Side-chain replacements in a minibinder for a PPOX class F420-dependent enzyme

The target, an enzyme from Actinomycetota: MAGRGGWYGGGVSETIMLPESLRTLVESGPMAHLSTVNADGSPQVSVIWIGLDGQDLVSGHQHSGVKIRNMERDPRVVLSFDAPRVPGTFLDENAVLRARAVVEPTDNAWDLLDRLAKVYIGPEATFPVERRPGFIVRYKIERIGGVGPWA

The starting binder, an 85-residue minibinder: VRFYRDGILVVMVESQPADPDDVENRRSLAVLVFPDGPRARIAAVLFDGDGDPVSVIPPKLVVPASRVEAAIDAIIAEFRRRYDR

Computed backbone of the complex, before any changes:
């Protein structure tokens, strides 16, 4: 039901519950590919660390680089990451996610980056850069695809 | 730049690309040394020009403590070979 959704259709929101299988994949520390839209409409892709905060995917960033400025201008993004290859499985798995990005300048980006360092580097690690104000990007998932139990 | 954090030695280096104005192709590397008694485990993180982590060498390289500096030097030399142009 469209409800109140004319050109103001963005006024209808639904909470997306991430499947547990997708949450497990994200927690395994896959190198994520983030696609953003450049000012001229062309695609940009980069590699990021990805994490969870509730039902949102999140990433932390040190600087307002190209991807941050792209997402501030146009919040449409795609995220993609592979599951680890598991011997004996029928098909290798991956996630392909359509989302909208919300960029939050914050003093708390290092807390996220330290948490992710324990996943991506190892349990004894912290993010190996001097702490400074940064950015958290929150990804509001619109569609879950790929190959796996989450799709 | 070289510092300790929580007992972990971090050695940071930046690439020196042939065109110093090409900031988009700058890379930096953090080498992390985790002490483990008479040995150490060594990891590394590669950062892109925006400072985002884009690759990791996980802490599976194990060396005697006496060889840590040689291992750091070898990793940095390989980084410079690939990214200093």
């Amino acid at each position: 039901m469209a409800g109140r959704g004319g050109w103001y259709g963005g006024g209808v929101s639904e909470t997306i519950m991430l499947p547990e299988s997708l949450r497990t994949l994200v927690e395994s520390g896959p190198m994520a590919h983030l696609s953003t839209v450049n000012a001229d409409g062309s695609p940009q892709v980069s590699v990021i660390w990805i994490g969870l905060d509730g039902q949102d995917l999140v990433s932390g960033h040190q600087h307002s680089g190209v991807k941050i400025r792209n997402m501030e201008r146009d919040p449409r993004v795609v995220l993609s990451f592979d599951a680890p290859r598991v011997p004996g499985t029928f098909l290798d798995e991956n996630a392909v996610l359509r989302a909208r990005a919300v960029v939050e300048p914050t003093d708390n980006a290092w807390d996220l980056l330290d948490r992710l360092a324990k996943v991506y580097i190892g349990p004894e690690a912290t993010f190996p850069v001097e702490r400074r104000p940064g950015f958290i990007v929150r990804y509001k998932i619109e569609r879950i695809g790929g190959v796996g139990p989450w799709a | 730049v070289r510092f300790y954090r929580d007992g972990i030695l971090v050695v940071m280096v930046e690439s020196q690309p042939a065109d110093p104005d090409d900031v988009e192709n700058r890379r930096s590397l953090a080498v992390l040394v985790f002490p483990d008694g008479p040995r150490a485990r060594i990891a590394a993180v590669l950062f892109d020009g925006d400072g985002d982590p884009v690759s990791v060498i996980p802490p599976k390289l194990v060396v005697p403590a006496s060889r840590v500096e040689a291992a750091i030097d070898a990793i940095i030399a390989e980084f410079r070979r690939r990214y200093d142009r």

The target site includes a loop running from E124 to E130, the nearby W49 and helical I121, and a more polar patch around H61 and K67. All structures and effects on binding here come from computer prediction, not measurement. Each variant makes replacements in the incumbent, the best binder so far, and is compared with it.

Binder F3 grazes target P128, and V45 rests on target I121. Does F3→Y + V45→L make a weaker binder?

Result: Not weaker; it is predicted to be stronger and becomes the incumbent. Y3 hydrogen-bonds to the backbone of target P128, while L45 packs against W49 and P128. The added hydroxyl, the longer side chain or both may be responsible.

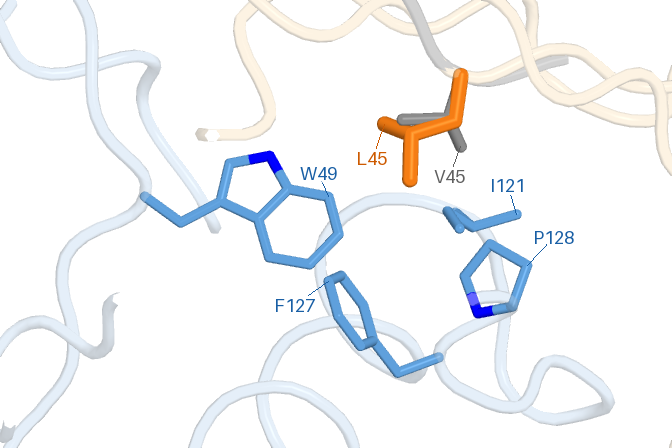
V45→L with target W49, I121, F127 and P128; the old side chain is gray, the new one orange and the target's residues blue. These views use one predicted model apiece and draw its polar contacts as dashes; the text follows the consensus of the predictions, so the two can differ.

Binder R5 lies against target T126 and P128. D50 touches target G65, hydrogen-bonds to the V66 backbone and forms a salt bridge with K67. Does R5→W + D50→S bind more tightly or more loosely?

Result: More loosely, by prediction. W5 spreads over target W110 and the loop from T126 to E130, but S50 only brushes H63 and K67. Losing the aspartate's bonds may outweigh the extra packing.

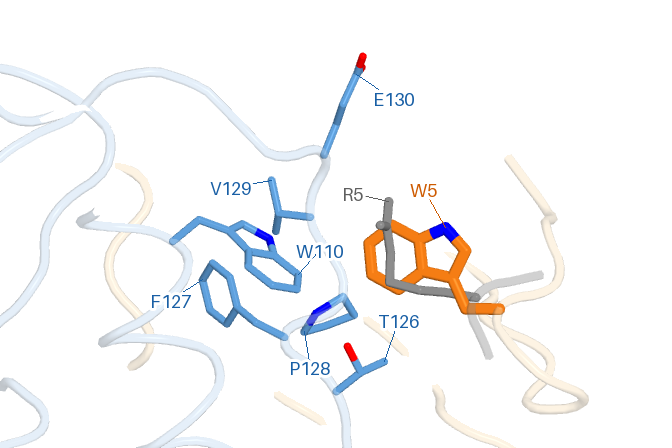
R5→W with target W110 and T126 through E130.

Binder R5 rests on target T126 and P128, and F47 on target F127 and V129. Is R5→E + F47→Y harmful or helpful?

Result: Very harmful in the model. E5 hardly reaches target T126, while Y47 keeps the same partners. A carboxylate may suit this largely nonpolar stretch poorly, though the added hydroxyl could also carry a cost.

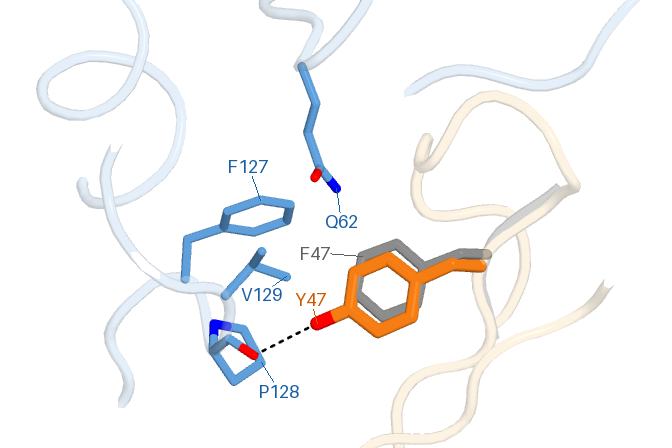
F47→Y with target Q62, F127, P128 and V129.

Binder R5 packs against target T126 and P128. Does R5→I alone strengthen binding?

Result: Yes, predicted binding strengthens, and this variant takes over as incumbent. I5 touches the same residues, so new partners do not explain the gain. Isoleucine favors strands and probably covers this surface without arginine's flexibility or charge.

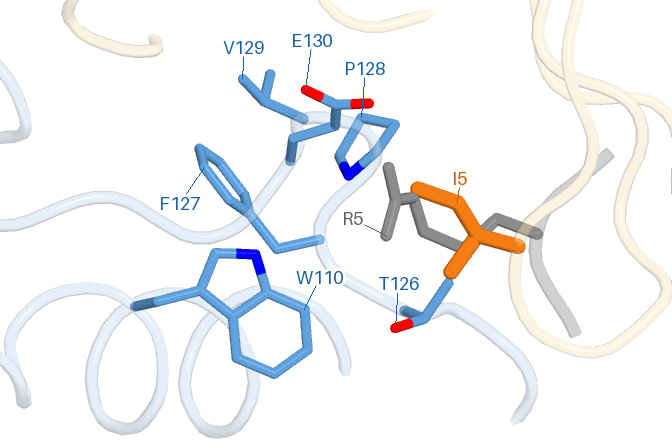
R5→I with target W110 and T126 through E130.

Binder F34 covers target E124 and A125. D52 packs against and hydrogen-bonds to target H61, and pairs with K67. Suppose F34→R + D52→S were introduced: what would happen?

Result: Binding is expected to weaken greatly. R34 gains a salt bridge and a backbone hydrogen bond with target E124 but leaves A125, as does binder I8. S52 hydrogen-bonds to target H61 and K67 but has no charge. The new bonds apparently cannot repay the lost aromatic packing, the lost charge or both.

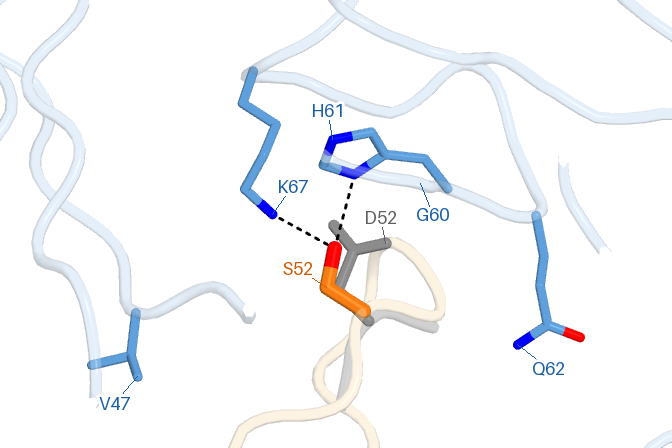
D52→S with target V47, G60, H61, Q62 and K67.

Binder L45 now sits among target W49, I121, F127 and P128, while A71, in a helix, has no stable target contact. Does L45→V + A71→V make a weaker binder?

Result: Not weaker, just about equivalent in the prediction, so the incumbent stays. V45 keeps target I121 and P128, and V71 stays out of contact. A smaller nonpolar residue seems tolerable at 45, which cautions against crediting leucine alone for the first variant's gain.

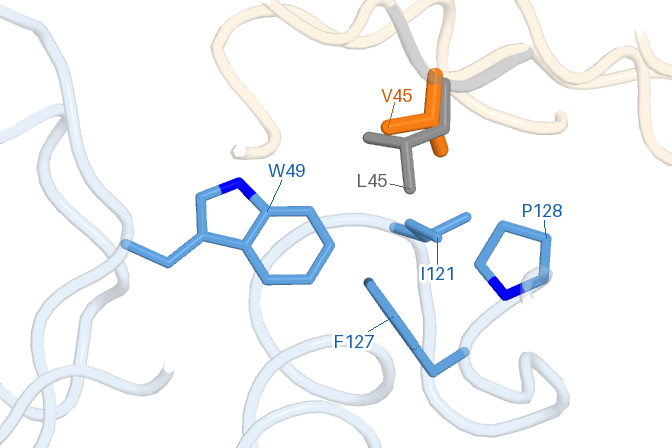
L45→V with target W49, I121, F127 and P128.

Binder L45 occupies that same hydrophobic hollow. Does L45→Y bind more tightly or more loosely?

Result: Far more loosely, the model says. Y45 touches target W49, I121 and P128 and hydrogen-bonds to the T126 backbone, but loses F127. Binder I5 and I8 also lose target T126 and A125, respectively. The large ring probably nudges the loop away from its other partners.

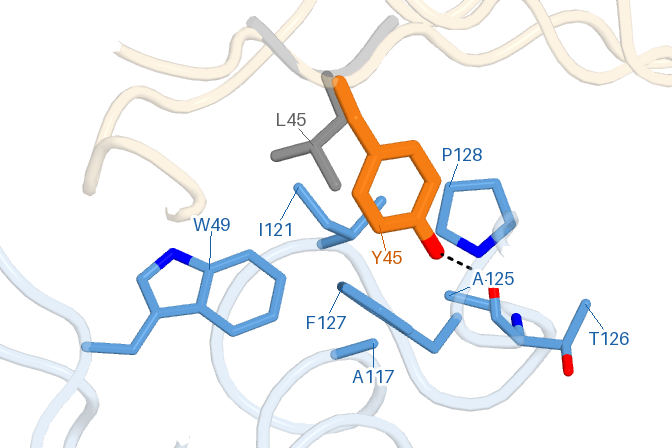
L45→Y with target W49, A117, I121 and A125 through P128.

Binder V31 makes no lasting contact with the target, and V56 packs against target I121. Is V31→I + V56→T harmful or helpful?

Result: Harmful, as computed. I31 makes no lasting contact either, T56 only skims target W49, Y120 and I121, and binder I8 loses target A125. A hydroxyl may be unwelcome beside these hydrophobic residues, although I31 could act through the binder's fold.

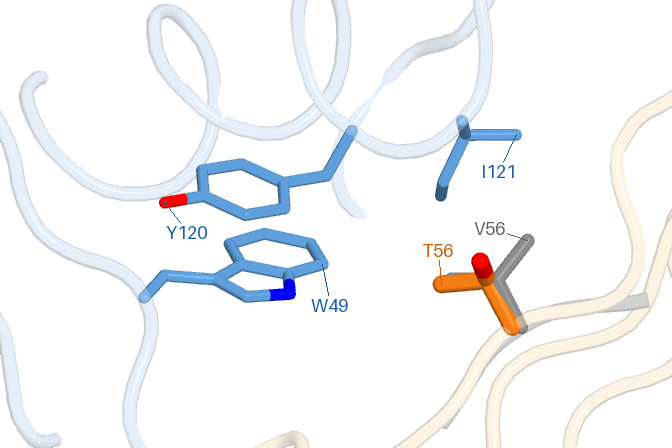
V56→T with target W49, Y120 and I121.

Binder P53, in a loop, leans on target W49. Does P53→V strengthen binding?

Result: No, modelled binding stays about the same, and proline is kept. V53 still meets target W49, with gains and losses elsewhere. A small nonpolar side chain appears sufficient here.

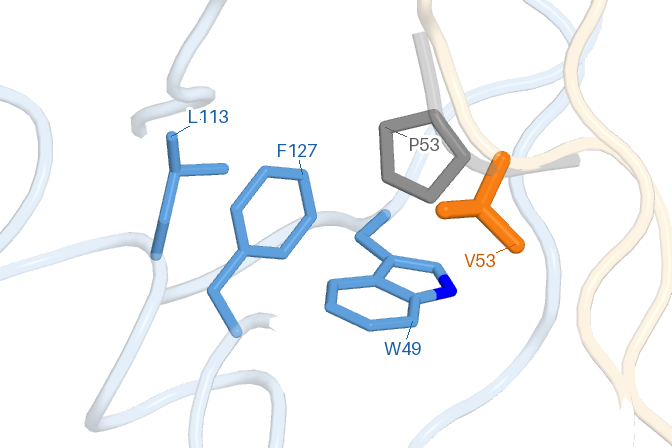
P53→V with target W49, L113 and F127.

Binder L32 touches target P128, and V54 touches target V47. What would L32→M + V54→G do to binding?

Result: It would likely improve, and this variant is the new incumbent. M32 reaches target I121 as well as P128, and G54 makes a backbone hydrogen bond to W49. Binder P53 gains target F127 and D52 packs against K67, though V56 leaves target I121. Glycine may let the strand approach more closely while flexible methionine fills space, but their contributions are not separated.

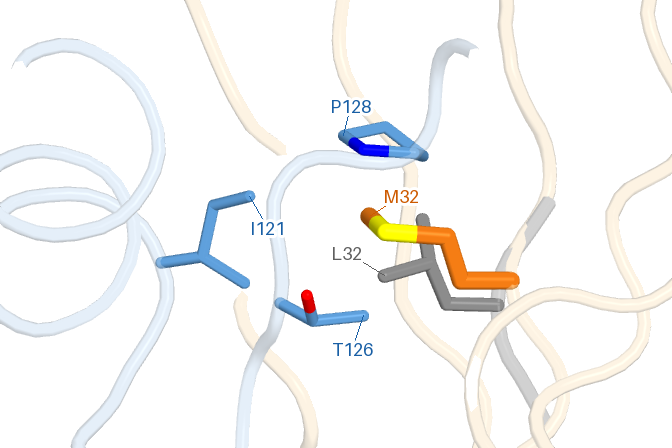
L32→M with target I121, T126 and P128.

Binder I8 lightly touches target E124 and T126, while D52 holds target H61 and K67. Does I8→V + D52→E make a weaker binder?

Result: Yes, a much weaker one by prediction. V8 has no stable contact, and E52 keeps the aspartate's interactions. Elsewhere, binder L45 loses target I121 and F127, and D50 loses its packing with target V66. The longer acid may shift the binder, though the shorter V8 could contribute.

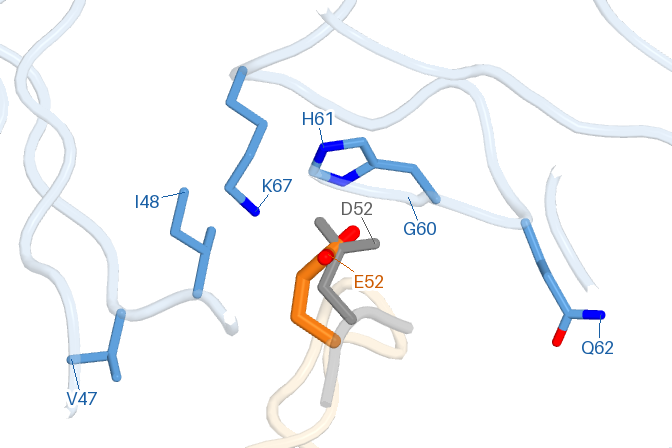
D52→E with target V47, I48, G60, H61, Q62 and K67.

Binder A30 rests on target P128, and L45 on target W49, I121, F127 and P128. Does A30→Q + L45→D bind more tightly or more loosely?

Result: Far more loosely, according to the model, which cannot place the binder with confidence, so new contacts cannot be described. Burying a charge in the hydrophobic hollow is a plausible cause, and glutamine may add crowding.

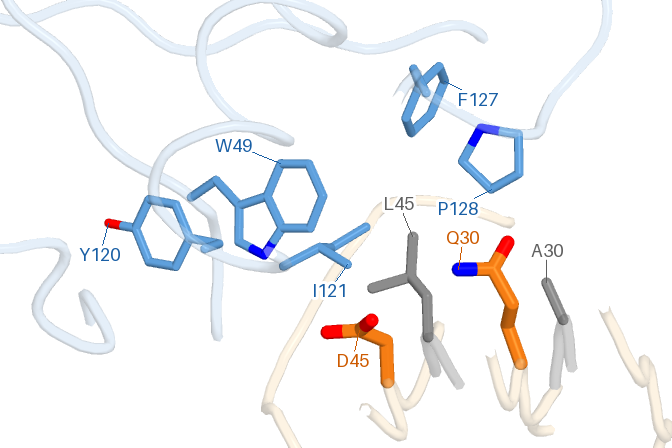
A30→Q + L45→D with target W49, Y120, I121, F127 and P128.

Binder A30 meets target P128, and P58 just reaches target I121. Is A30→L + P58→V harmful or helpful?

Result: It is predicted to be harmful. L30 still meets target P128, while V58 has no stable contact. Binder I5 loses target T126, and L45 loses target I121 and F127. Extra bulk at 30 may hold the sheet off the target, or the binder's loop may miss its rigid proline.

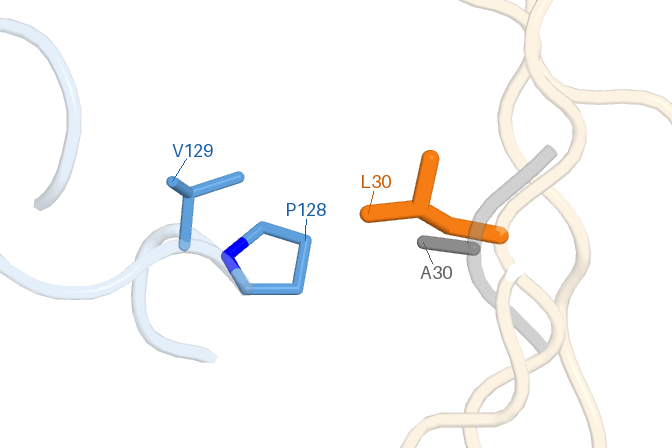
A30→L with target P128 and V129.

Binder E24, in a loop, grazes target Q44. Does E24→A strengthen binding?

Result: No, computed binding is about the same, and the incumbent remains. A24 has no regular partner on the target, suggesting that the glancing contact is worth little.

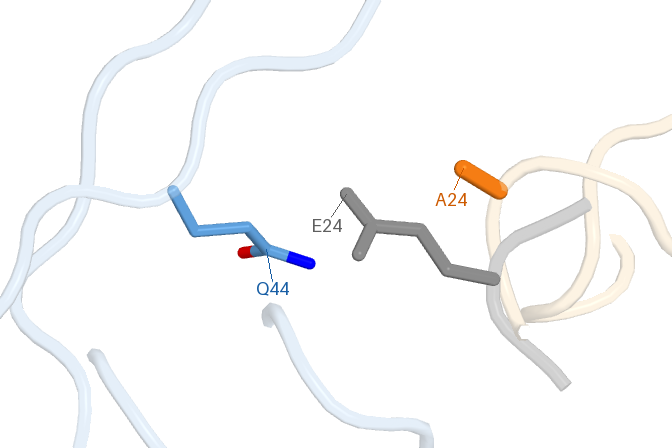
E24→A with target Q44.

Suppose E24→D were introduced instead, shortening the binder side chain that brushes target Q44. What would happen?

Result: Probably little change, so glutamate stays. D24 also makes no lasting contact. Neither charge nor length seems to matter much at this edge.

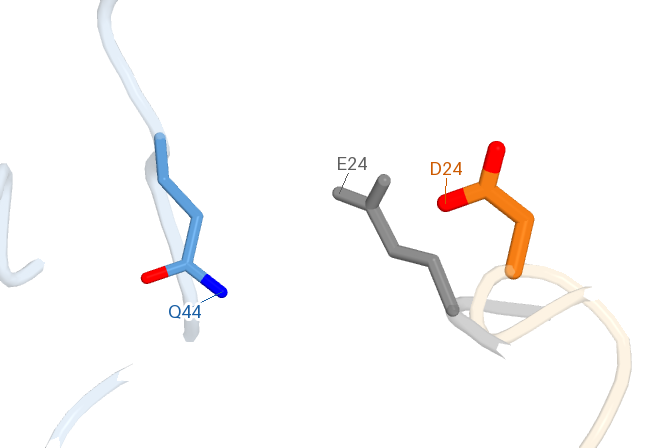
E24→D with target Q44.

Binder F47 packs against target F127 and V129. D50 nestles against target G65, V66 and K67, with hydrogen bonds to their backbone at V66 and K67 and a salt bridge to K67. Does F47→Q + D50→H make a weaker binder?

Result: Yes, it is predicted to be far weaker. Q47 scarcely meets target F127 and V129, and H50 touches G65 and V66 without the polar bonds. Binder L45 and P53 lose packing too. Giving up both a hydrophobic ring and a paired charge probably loosens two parts of the interface.

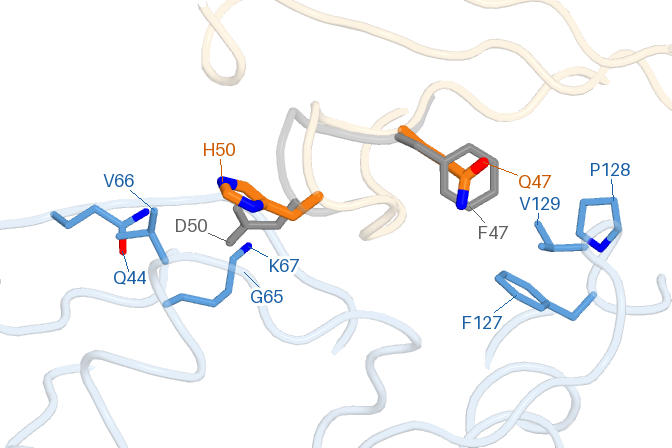
F47→Q + D50→H with target Q44, G65, V66, K67, F127, P128 and V129.

Binder A43 makes only slight contact with target I121. Does A43→F bind more tightly or more loosely?

Result: Much more loosely in the prediction. F43 packs against target I121, but binder L45 loses target I121 and F127, and D52 loses its packing with target K67. The ring seems to act as a wedge, gaining local contact at the expense of the wider fit.

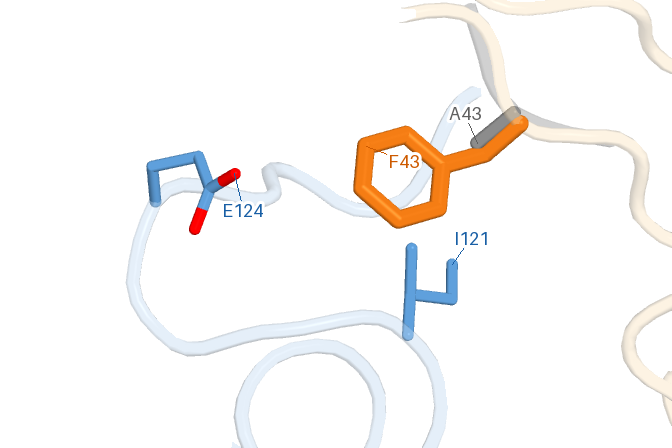
A43→F with target I121 and E124.

The best design carries F3→Y + R5→I + L32→M + V45→L + V54→G. It is predicted to bind far better than the starting binder, with a confidently modelled interface.

Its sequence: VRYYIDGILVVMVESQPADPDDVENRRSLAVMVFPDGPRARIAALLFDGDGDPGSVIPPKLVVPASRVEAAIDAIIAEFRRRYDR

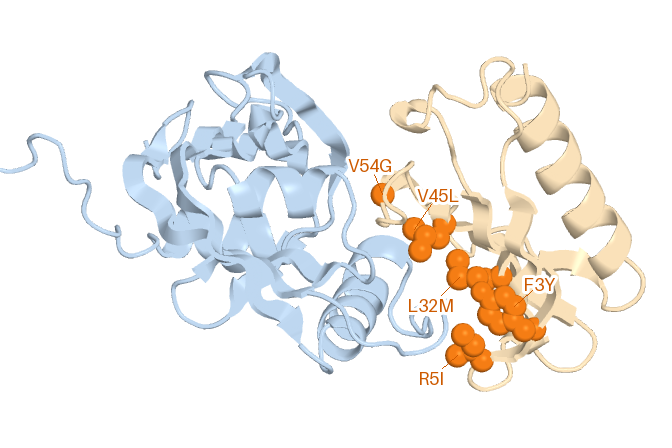
The whole final complex, with the target pale blue, the binder pale orange and side chains that differ from the start as orange spheres.

The predictions favor a close-fitting nonpolar sheet against target W49, I121 and the loop around P128. On the binder, that means isoleucine at 5, leucine or valine at 45, and a small nonpolar residue at 53, with F34 and F47 retained. Y3 and G54 add hydrogen bonds and M32 adds packing, although each arrived alongside another replacement.

At target H61 and K67, the predictions favor keeping binder D50 and D52, since every variant that replaces either does worse, albeit always with a second change. Binder D48 also pairs with target K67, and R41 with target E124, but neither is tested. Position 24 appears forgiving. The changes to avoid are large rings at 43 or 45 and, less certainly, bulk at 30, acids at 5 or 45, and polar residues at 34, 47 or 56. An added contact appears to help only when the surrounding fit survives.